# Mutating a minibinder against UPF0276 protein EPO01_05830

The target was UPF0276 protein EPO01_05830 from Pseudomonadota.

Target sequence: MPRHATATGAGIGLRSPHAAQLLERRPPLAFLETHSENHFGRGGRGWEQLLRIRACWPLSLHGVGLSIGSADPLDRAHLDELAALVEALDPILVSEHLCWSSVGGIHANDLLPLPYTEEALDHVVARVQQVQDRLGRRLLLENVSSYVEFAHSTIPEPEFLSAVARRSGCGLLLDVNNVHVSARNHGFDPLGYLQAVPADAVAEYHLAGHVARRIELDDGSSAELLIDTHSRPVDEAVWALYACALALIGPRPTLIEWDADLPPLDTLLAEAAHAQALLDDGPRRPARPGRTQETPHAWAA

Starting binder sequence: MSKLEEIIKKLIKEIKDEEIKELLEELVEERNNPSKNSLEDLQNSSYLVLKKAPDDVRDIVILILKLIF

Folding the sequences together gives this model.
């Protein structure tokens, strides 16, 4: 029998090519996470397979289509389907993105970032509250890659997330890969980001991979742009940042997320085992020893 | 000018559809002008670009939209 979830452990995204193998092999995962929208129909062989999986592992529901940041009213039919799914599956976590993906009833088919203004903050708080009221439970809100450049017109992302969590009572899903991608593209210190997030609000981590795109600039030089495709192995820099998150924020349920170019199941299991080993080690100093870091001496001691 | 701003300008410059290029340049100006920065206005402007974008430029338009916010 697979081990049932503790408050902490590593999981993988549940994807259709792997589902039969998971049921056959019953690997020791703490939980599985699935995209909520894939299951709104709640019928047929796919639904029956999901119910068999739920009998073996706790589930987390991860939404990609609610469009919480949209100026449009919240999609009531979507929210009703999500509520029914939550009732049927009794998930350990329910999460959505800090993004918009629809406006005027038309879907962009992507997760688009928001400007982090006071207007947007009020809006997101109200929408998160509406979702939590409908579901009767706490929602987790996930960071996306941020490209905001104007400090005088926007709130820094960790402060925005902190204000949403404080005002709405929501938790946070911290996507460590997205922090790394944003830090490299925008030029900020990812450790400063981790120090600024509200640790007590963080209830889940995501780990994923990214790709790099080279852009030839007009002066003949080139620049690198990281893209959060979630289609590659977790990069060594992301593993290092995750170790820092564990030291600064603490252990939480951690998901290995692959959205495209799905590898064989054993690849995901190996990455989940890597995350599990870091979680089992408990609070440790990050893998960057020495006294060259003046500010976070607590981890070097 | 930040390196990310240079990347955005390069990506827009490479778009061959002049209407899409102009809409993206207007959107960058809307982002930079607080009097035009209502959430609804920015999302409607962004959607207009997506709605008008031909299939062969849609992916680059989405990438640019992700970079300017």
């Amino acid at each position: 029998m697979p081990r049932h979830a503790t408050a902490t452990g590593a999981g993988i995204g549940l994807r259709s090519p792997h589902a039969a193998q998971l049921l056959e092999r019953r690997p020791p995962l703490a939980f599985l996470e699935t995209h909520s929208e894939n299951h709104f129909g709640r019928g047929g062989r796919g639904w029956e397979q999901l119910l068999r999986i739920r009998a073996c592992w706790p589930l987390s529901l991860h939404g990609v289509g609610l469009s919480i940041g949209s100026a449009d009213p919240l999609d009531r039919a979507h929210l009703d389907e999500l509520a029914a799914l939550v009732e049927a599956l009794d998930p350990i976590l329910v999460s959505e993105h800090l993004c918009w993906s629809s406006v005027g009833g038309i879907h962009a088919n992507d997760l688009l970032p928001l400007p982090y203004t006071e207007e947007a903050l009020d809006h997101v708080v109200a929408r998160v509250q509406q979702v939590q009221d409908r579901l009767g439970r706490r929602l987790l809100l996930e960071n996306v890659s941020s490209y905001v450049e104007f400090a005088h017109s926007t709130i820094p992302e960790p402060e925005f997330l902190s204000a949403v969590a404080r005002r709405s009572g929501c938790g946070l899903l911290l996507d460590v890969n997205n922090v790394h991608v944003s830090a490299r593209n925008h030029g900020f210190d990812p450790l400063g980001y981790l120090q600024a997030v509200p640790a007590d609000a963080v209830a889940e981590y995501h780990l994923a991979g990214h790709v790099a795109r080279r852009i030839e600039l007009d002066d003949g030089s080139s620049a690198e742009l990281l893209i959060d495709t979630h289609s590659r192995p977790v990069d060594e820099a992301v593993w290092a940042l995750y170790a820092c998150a564990l030291a600064l924020i603490g252990p939480r349920p951690t998901l290995i997320e692959w959205d495209a170019d799905l590898p064989p199941l054993d690849t995901l299991l190996a990455e989940a085992a890597h995350a599990q080993a870091l979680l089992d080690d408990g609070p440790r100093r990050p893998a960057r020893p020495g006294r060259t870091q003046e500010t976070p001496h607590a981890w070097a001691a | 000018m930040s390196k990310l701003e240079e990347i955005i300008k390069k990506l827009i410059k490479e778009i061959k559809d002049e209407e899409i290029k102009e809409l993206l340049e207007e959107l960058v100006e809307e982002r930079n002008n607080p009097s035009k920065n209502s959430l609804e206005d920015l999302q409607n402007s962004s959607y207009l670009v997506l709605k008008k974008a031909p299939d062969d430029v849609r992916d680059i338009v989405i990438l640019i939209l992700k970079l300017i916010f």

Binding was never measured; all structures and outcomes here are computed predictions.

## 1. Leu4Ile/Lys13Tyr/Arg31Asp

Leu4Ile/Lys13Tyr/Arg31Asp was predicted to be damaging, so the starting binder remained the parent sequence, the best design so far. Binder residue 4 lost its packing against target Tyr147 and Glu149, and Tyr13 gave up a salt bridge to target Asp218. Either loss may have mattered. Residue 31 still touched target Phe150.

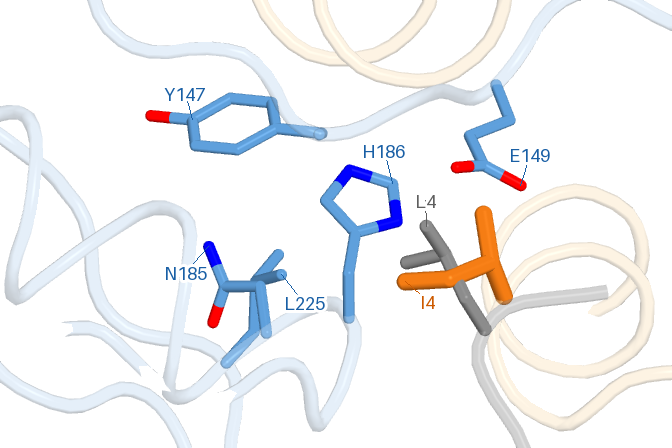
Leu4Ile, with the old side chain gray, the new one orange, and target residues including Tyr147 and Glu149 blue. The close-ups each come from a single predicted structure, whose polar contacts are dashed; a bond that most other predictions lack is treated as absent in the text.

## 2. Glu6Pro/Arg58Gln/Ile60Val

Glu6Pro/Arg58Gln/Ile60Val was predicted to be tolerated, but was not kept. Binder Pro6 preserved the packing against target Leu217. Gln58 lost arginine's hydrogen bond to the backbone of target Ala108, suggesting that this bond was dispensable here.

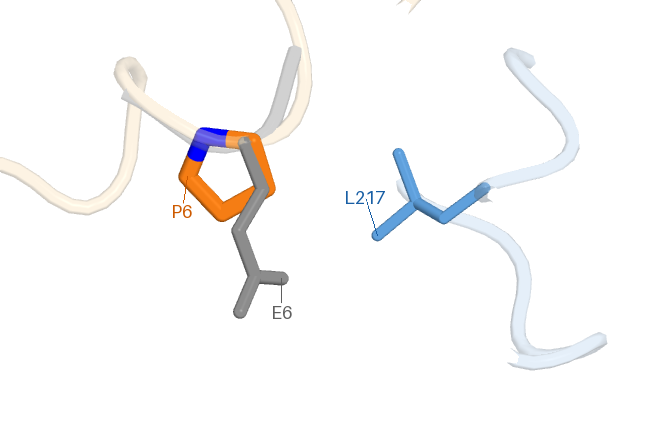
Glu6Pro beside target Leu217.

## 3. Leu39Asn/Gln43Phe/Phe69Ile

With Leu39Asn/Gln43Phe/Phe69Ile, the modelled interaction got much weaker. The binder could not be placed reliably, so its new contacts were unknown. Leu39 had packed against target Pro115 and His123, while Gln43 had hydrogen-bonded to the target backbone at Gly69 and Ala71. Polar asparagine probably suited the first role poorly, and a phenylalanine side chain cannot fill the second.

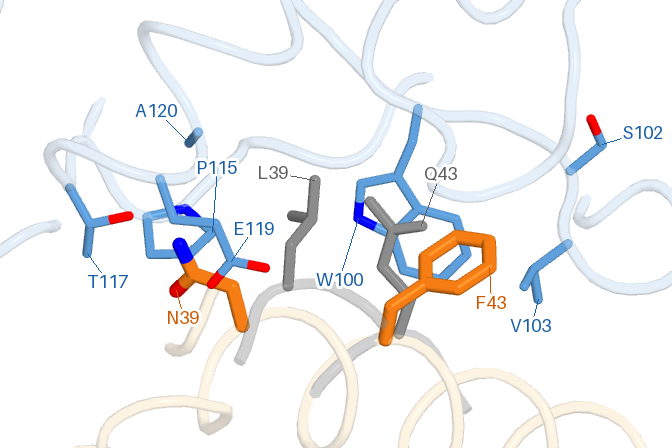
Leu39Asn/Gln43Phe laid onto the parent's pose, near target Trp100, Val103, Pro115 and Glu119.

## 4. Leu4Arg/Leu39Ile/Phe69Leu

Leu4Arg/Leu39Ile/Phe69Leu came out ahead in the prediction and became the parent sequence. Binder Ile39 kept leucine's contacts and added packing against target Glu119 and Ala120, perhaps because its branching fitted better. Residue 69 shifted from target Pro113 and Pro115 to Trp100, while Arg4 made no consistent contact. The gain could not be assigned to one mutation.

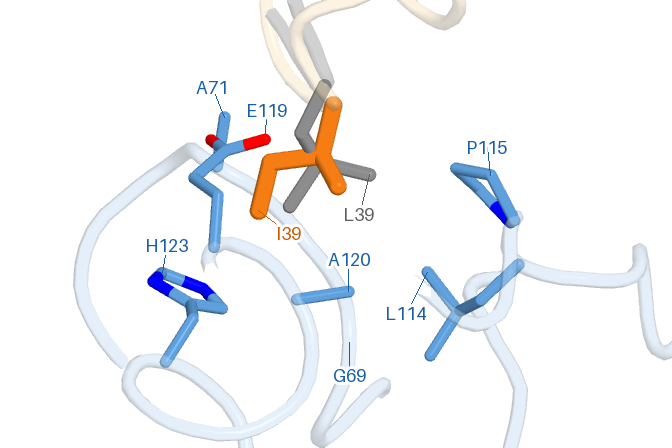
Leu39Ile among target Pro115, Glu119, Ala120 and His123.

## 5. Lys3Asn/Glu14Gln/Asn37Asp

The prediction put Lys3Asn/Glu14Gln/Asn37Asp behind the new parent sequence. The binder's shorter Asn3 only grazed target Leu217, and neutral Gln14 lost the salt bridge to target Arg213, both plausible costs. Residue 37 stayed at the fringe of the interface.

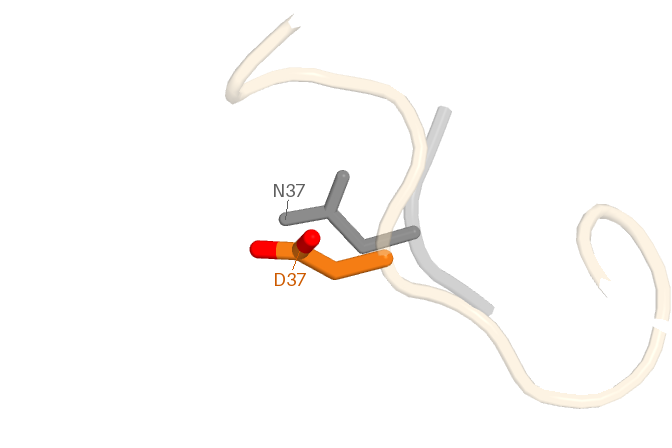
Asn37Asp, with no target residue close enough to draw.

## 6. Leu11Phe/Ser38Ala/Ile60Thr

Leu11Phe/Ser38Ala/Ile60Thr was predicted to be severely damaging. Binder Phe11 kept target Ile215 and also reached Arg213, and the Ala38 backbone bonded to target Glu119, but binder Glu6 lost its contacts with target Asp218. These changes did not readily explain so large a drop.

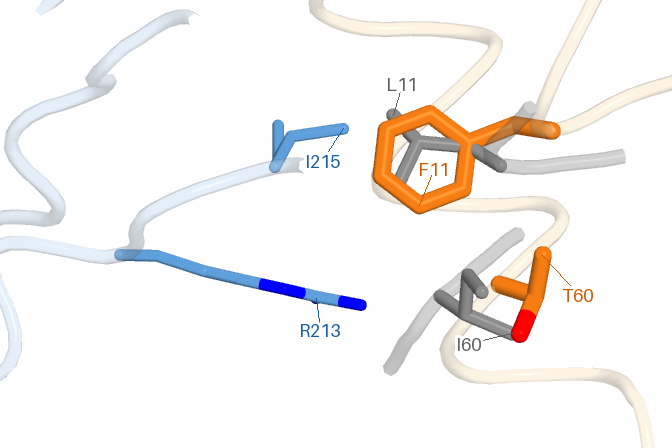
Leu11Phe/Ile60Thr near target Arg213 and Ile215.

## 7. Glu6Gln/Asp41Lys/Gln43Asn

Glu6Gln/Asp41Lys/Gln43Asn weakened the modelled interaction. Binder Asn43 still bonded to the backbone of target Ala71 but lost Gly69 and Trp100, suggesting that glutamine's extra carbon supplied useful reach. Gln6 lost contact with target Asp218, and residue 41 had no consistent partner before or after.

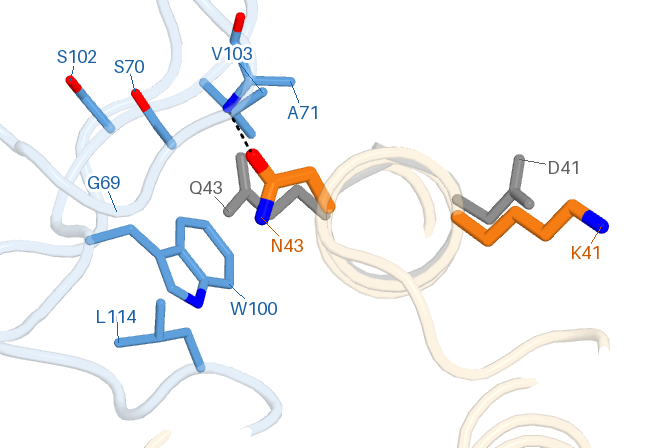
Gln43Asn/Asp41Lys with target Gly69, Ser70, Ala71 and Trp100.

## 8. Glu14Asp/Ser38Lys/Ile39Pro

Glu14Asp/Ser38Lys/Ile39Pro came out far behind in the prediction. Binder Pro39 retained only target Pro115, losing the other packing and the backbone hydrogen bond to Glu119. Proline has no amide hydrogen to donate, which could explain the missing bond. The shorter Asp14 also lost the salt bridge to target Arg213.

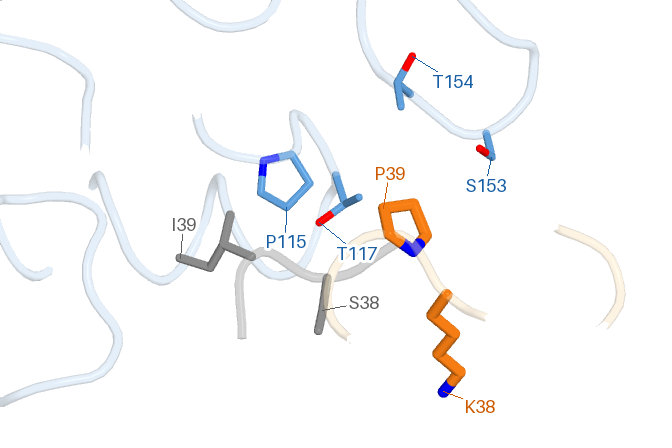
Ile39Pro/Ser38Lys near target Pro115 and Thr117, with the old binder laid onto the new pose.

## 9. Ile7Leu/Ser38Asn/Leu67Arg

The candidate carrying Ile7Leu/Ser38Asn/Leu67Arg fell behind in the prediction. Binder Arg67 still packed against target Tyr147 and Leu225 and added a hydrogen bond to the Leu226 backbone. Binder residue 7 traded target Ala223 for Leu225. Placing a charge among hydrophobic groups may have cost more than the new bond returned.

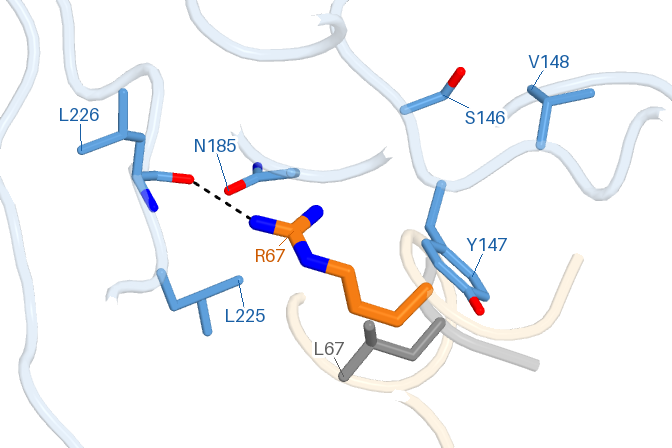
Leu67Arg with target Tyr147, Leu225 and Leu226.

## 10. Lys10Phe/Tyr47Asp/Leu65Asp

Lys10Phe/Tyr47Asp/Leu65Asp made the modelled interaction much weaker. Binder Phe10 lost the salt bridge to target Asp218, and Asp47 kept target Val103 but lost Gly104 and Ile106. Asp65 lay near target Trp100 and Leu112. Short, charged aspartates probably suited these nonpolar surfaces poorly.

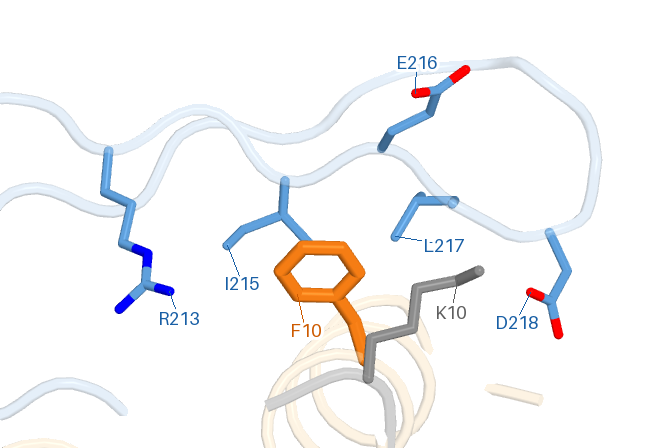
Lys10Phe beside target Ile215, Glu216, Leu217 and Asp218.

## 11. Leu11Asp/Tyr47Trp/Ile62Leu

For Leu11Asp/Tyr47Trp/Ile62Leu, the predicted damage was large. Binder Asp11 exchanged packing against target Ile215 for a salt bridge to Arg213, while Trp47 lost target Gly104 and Leu62 gained target Ala108. Together with candidate 6, this hinted that position 11 preferred leucine's size and hydrophobicity.

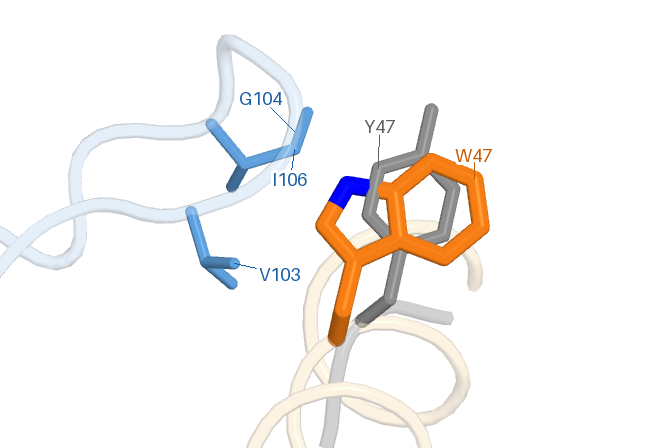
Tyr47Trp with target Val103, Gly104 and Ile106.

## 12. Glu6Lys/Asn44Gln/Tyr47Lys

With Glu6Lys/Asn44Gln/Tyr47Lys, the modelled interaction got stronger, and this candidate became the parent sequence. Binder Glu6 had sat near the like-charged target Asp218, whereas Lys6 formed a salt bridge to target Asp219. Binder Lys13 also regained its bridge to Asp218. Lys47 kept tyrosine's packing partners, presumably through its long hydrocarbon stem, and Gln44 made no lasting contact. Better charge matching was a plausible cause, though no mutation was tested alone.

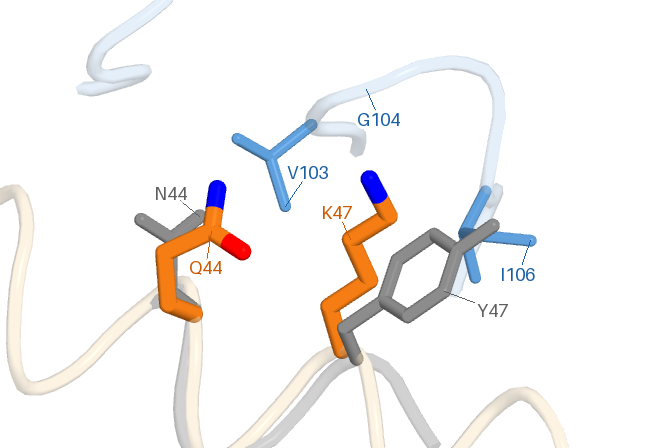
Tyr47Lys/Asn44Gln with target Val103, Gly104 and Ile106.

## 13. Arg31Met/Asn32Lys/Leu67Ile

Arg31Met/Asn32Lys/Leu67Ile was predicted to be damaging relative to the new parent sequence. Binder residue 31 left target Pro115 for Phe150 and His152, and Ile67 added target Val148. Elsewhere, binder Lys3 lost its hydrogen bond to the backbone of target Glu224, and Leu50 moved from target Ile106 to Trp100, possibly offsetting the gains.

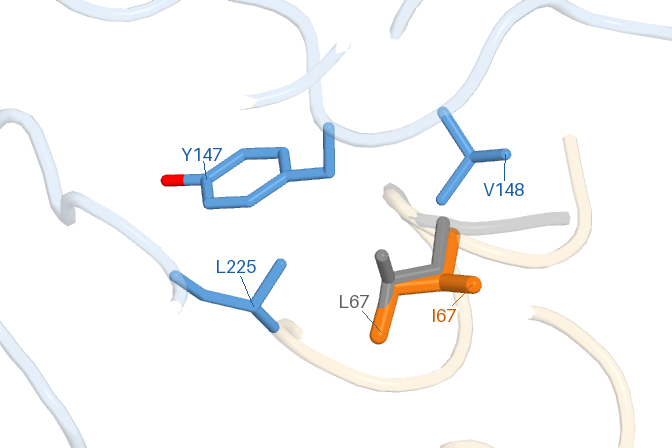
Leu67Ile among target Tyr147, Val148 and Leu225.

## 14. Arg31Met/Asn32Lys/Ser38Thr

Arg31Met/Asn32Lys/Ser38Thr came out behind in the prediction. Binder Met31 again left target Pro115, with the same changes at binder Lys3 and Leu50. Thr38 only brushed the target and Lys32 had no stable partner. The repeat implicated the shared mutations without separating them.

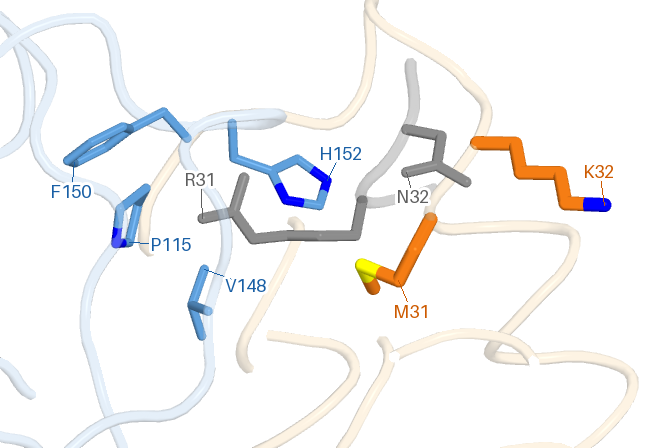
Arg31Met/Asn32Lys near target Pro115, Phe150 and His152.

## 15. Lys3Arg/Lys10Gln/Ser35Ala

Lys3Arg/Lys10Gln/Ser35Ala gave a weaker modelled interaction. Binder Gln10 still packed against target Ile215 and Glu216 but lost the Asp218 salt bridge, suggesting that charge mattered. Arg3 also lost the bond to target Glu224, another possible cause.

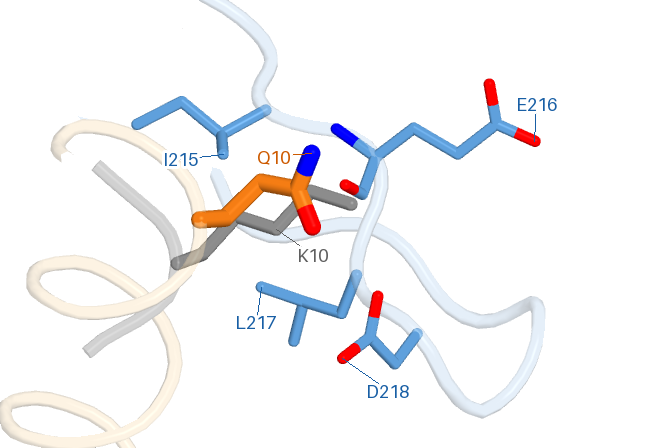
Lys10Gln beside target Ile215, Glu216 and Asp218.

## 16. Arg31Met/Asn37Val/Arg58Tyr

Arg31Met/Asn37Val/Arg58Tyr was predicted to be damaging. Binder Tyr58 bonded to the target backbone at Ala108 but no longer at His107, while Met31 and Val37 engaged target His152. Every candidate containing Met31 fell behind, so tyrosine was not necessarily responsible.

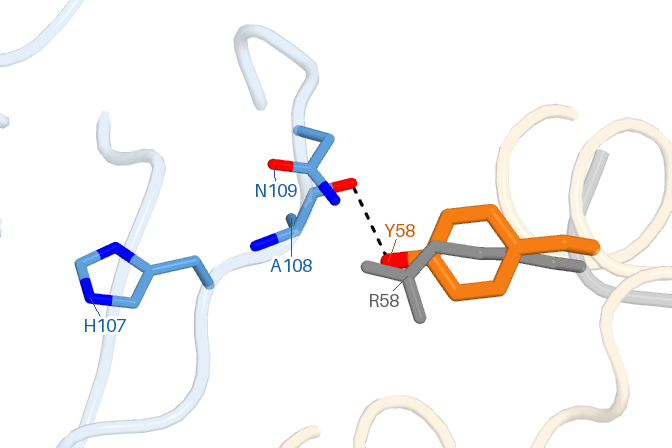
Arg58Tyr with target His107, Ala108 and Asn109.

## 17. Arg4Glu/Lys10Tyr/Ile62Met

With Arg4Glu/Lys10Tyr/Ile62Met, the modelled interaction got weaker. Binder residue 4 moved from target Glu149 to Val148, and Met62 lost target Ala108. Tyr10 gave up the salt bridge to target Asp218, as phenylalanine and glutamine had, again suggesting a role for positive charge.

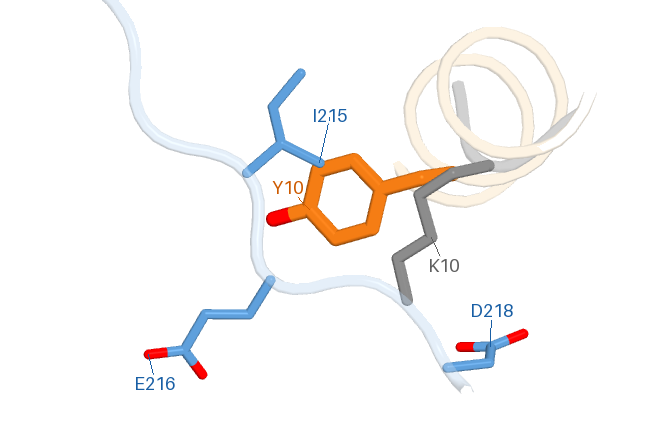
Lys10Tyr beside target Ile215, Glu216 and Asp218.

## The resulting design

Candidate 12 was the best overall. Carrying Leu4Arg/Glu6Lys/Leu39Ile/Asn44Gln/Tyr47Lys/Phe69Leu, it came out far ahead of the start in the prediction, with a confidently modelled interface.

Final binder sequence: MSKREKIIKKLIKEIKDEEIKELLEELVEERNNPSKNSIEDLQQSSKLVLKKAPDDVRDIVILILKLIL

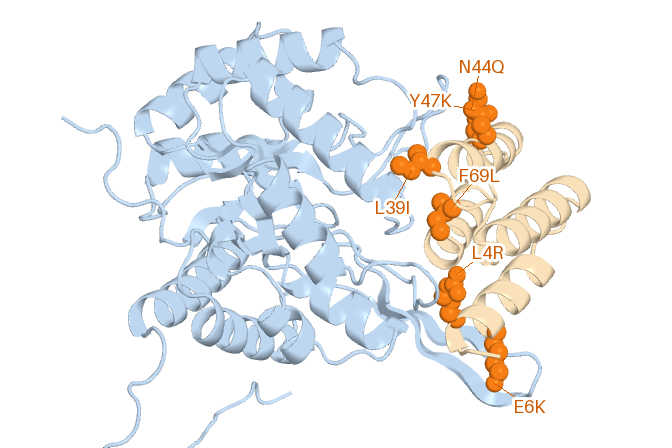
The final complex, with the target pale blue, the binder pale orange and side chains changed from the start as orange spheres.

## What this target wants from a binder

Because mutations came in groups, preferences at single positions remain inferences. On the binder's first helix, the predictions favored lysines at 6, 10 and 13 facing target Asp218 and Asp219, Lys3 reaching the target backbone, and aliphatic residues at 7 and 11 against target Ile215.

On the third helix, they favored isoleucine at 39 against target Ala120 and His123, with its backbone free to bond to Glu119, and glutamine at 43 to reach the target backbone at Gly69 and Ala71. Lysine or tyrosine at 47 spanned target Val103, Gly104 and Ile106.

On the fourth helix, binder Leu63 and Leu67 covered target Leu225, and Lys66 paired with target Asp110, although positions 63 and 66 were never varied.

The predictions argued against asparagine or proline at binder position 39, a shorter or aromatic residue at 43, neutral residues at 10, phenylalanine or aspartate at 11, methionine at 31, and aspartates facing nonpolar patches. An added hydrogen bond or salt bridge did not guarantee a stronger modelled interaction.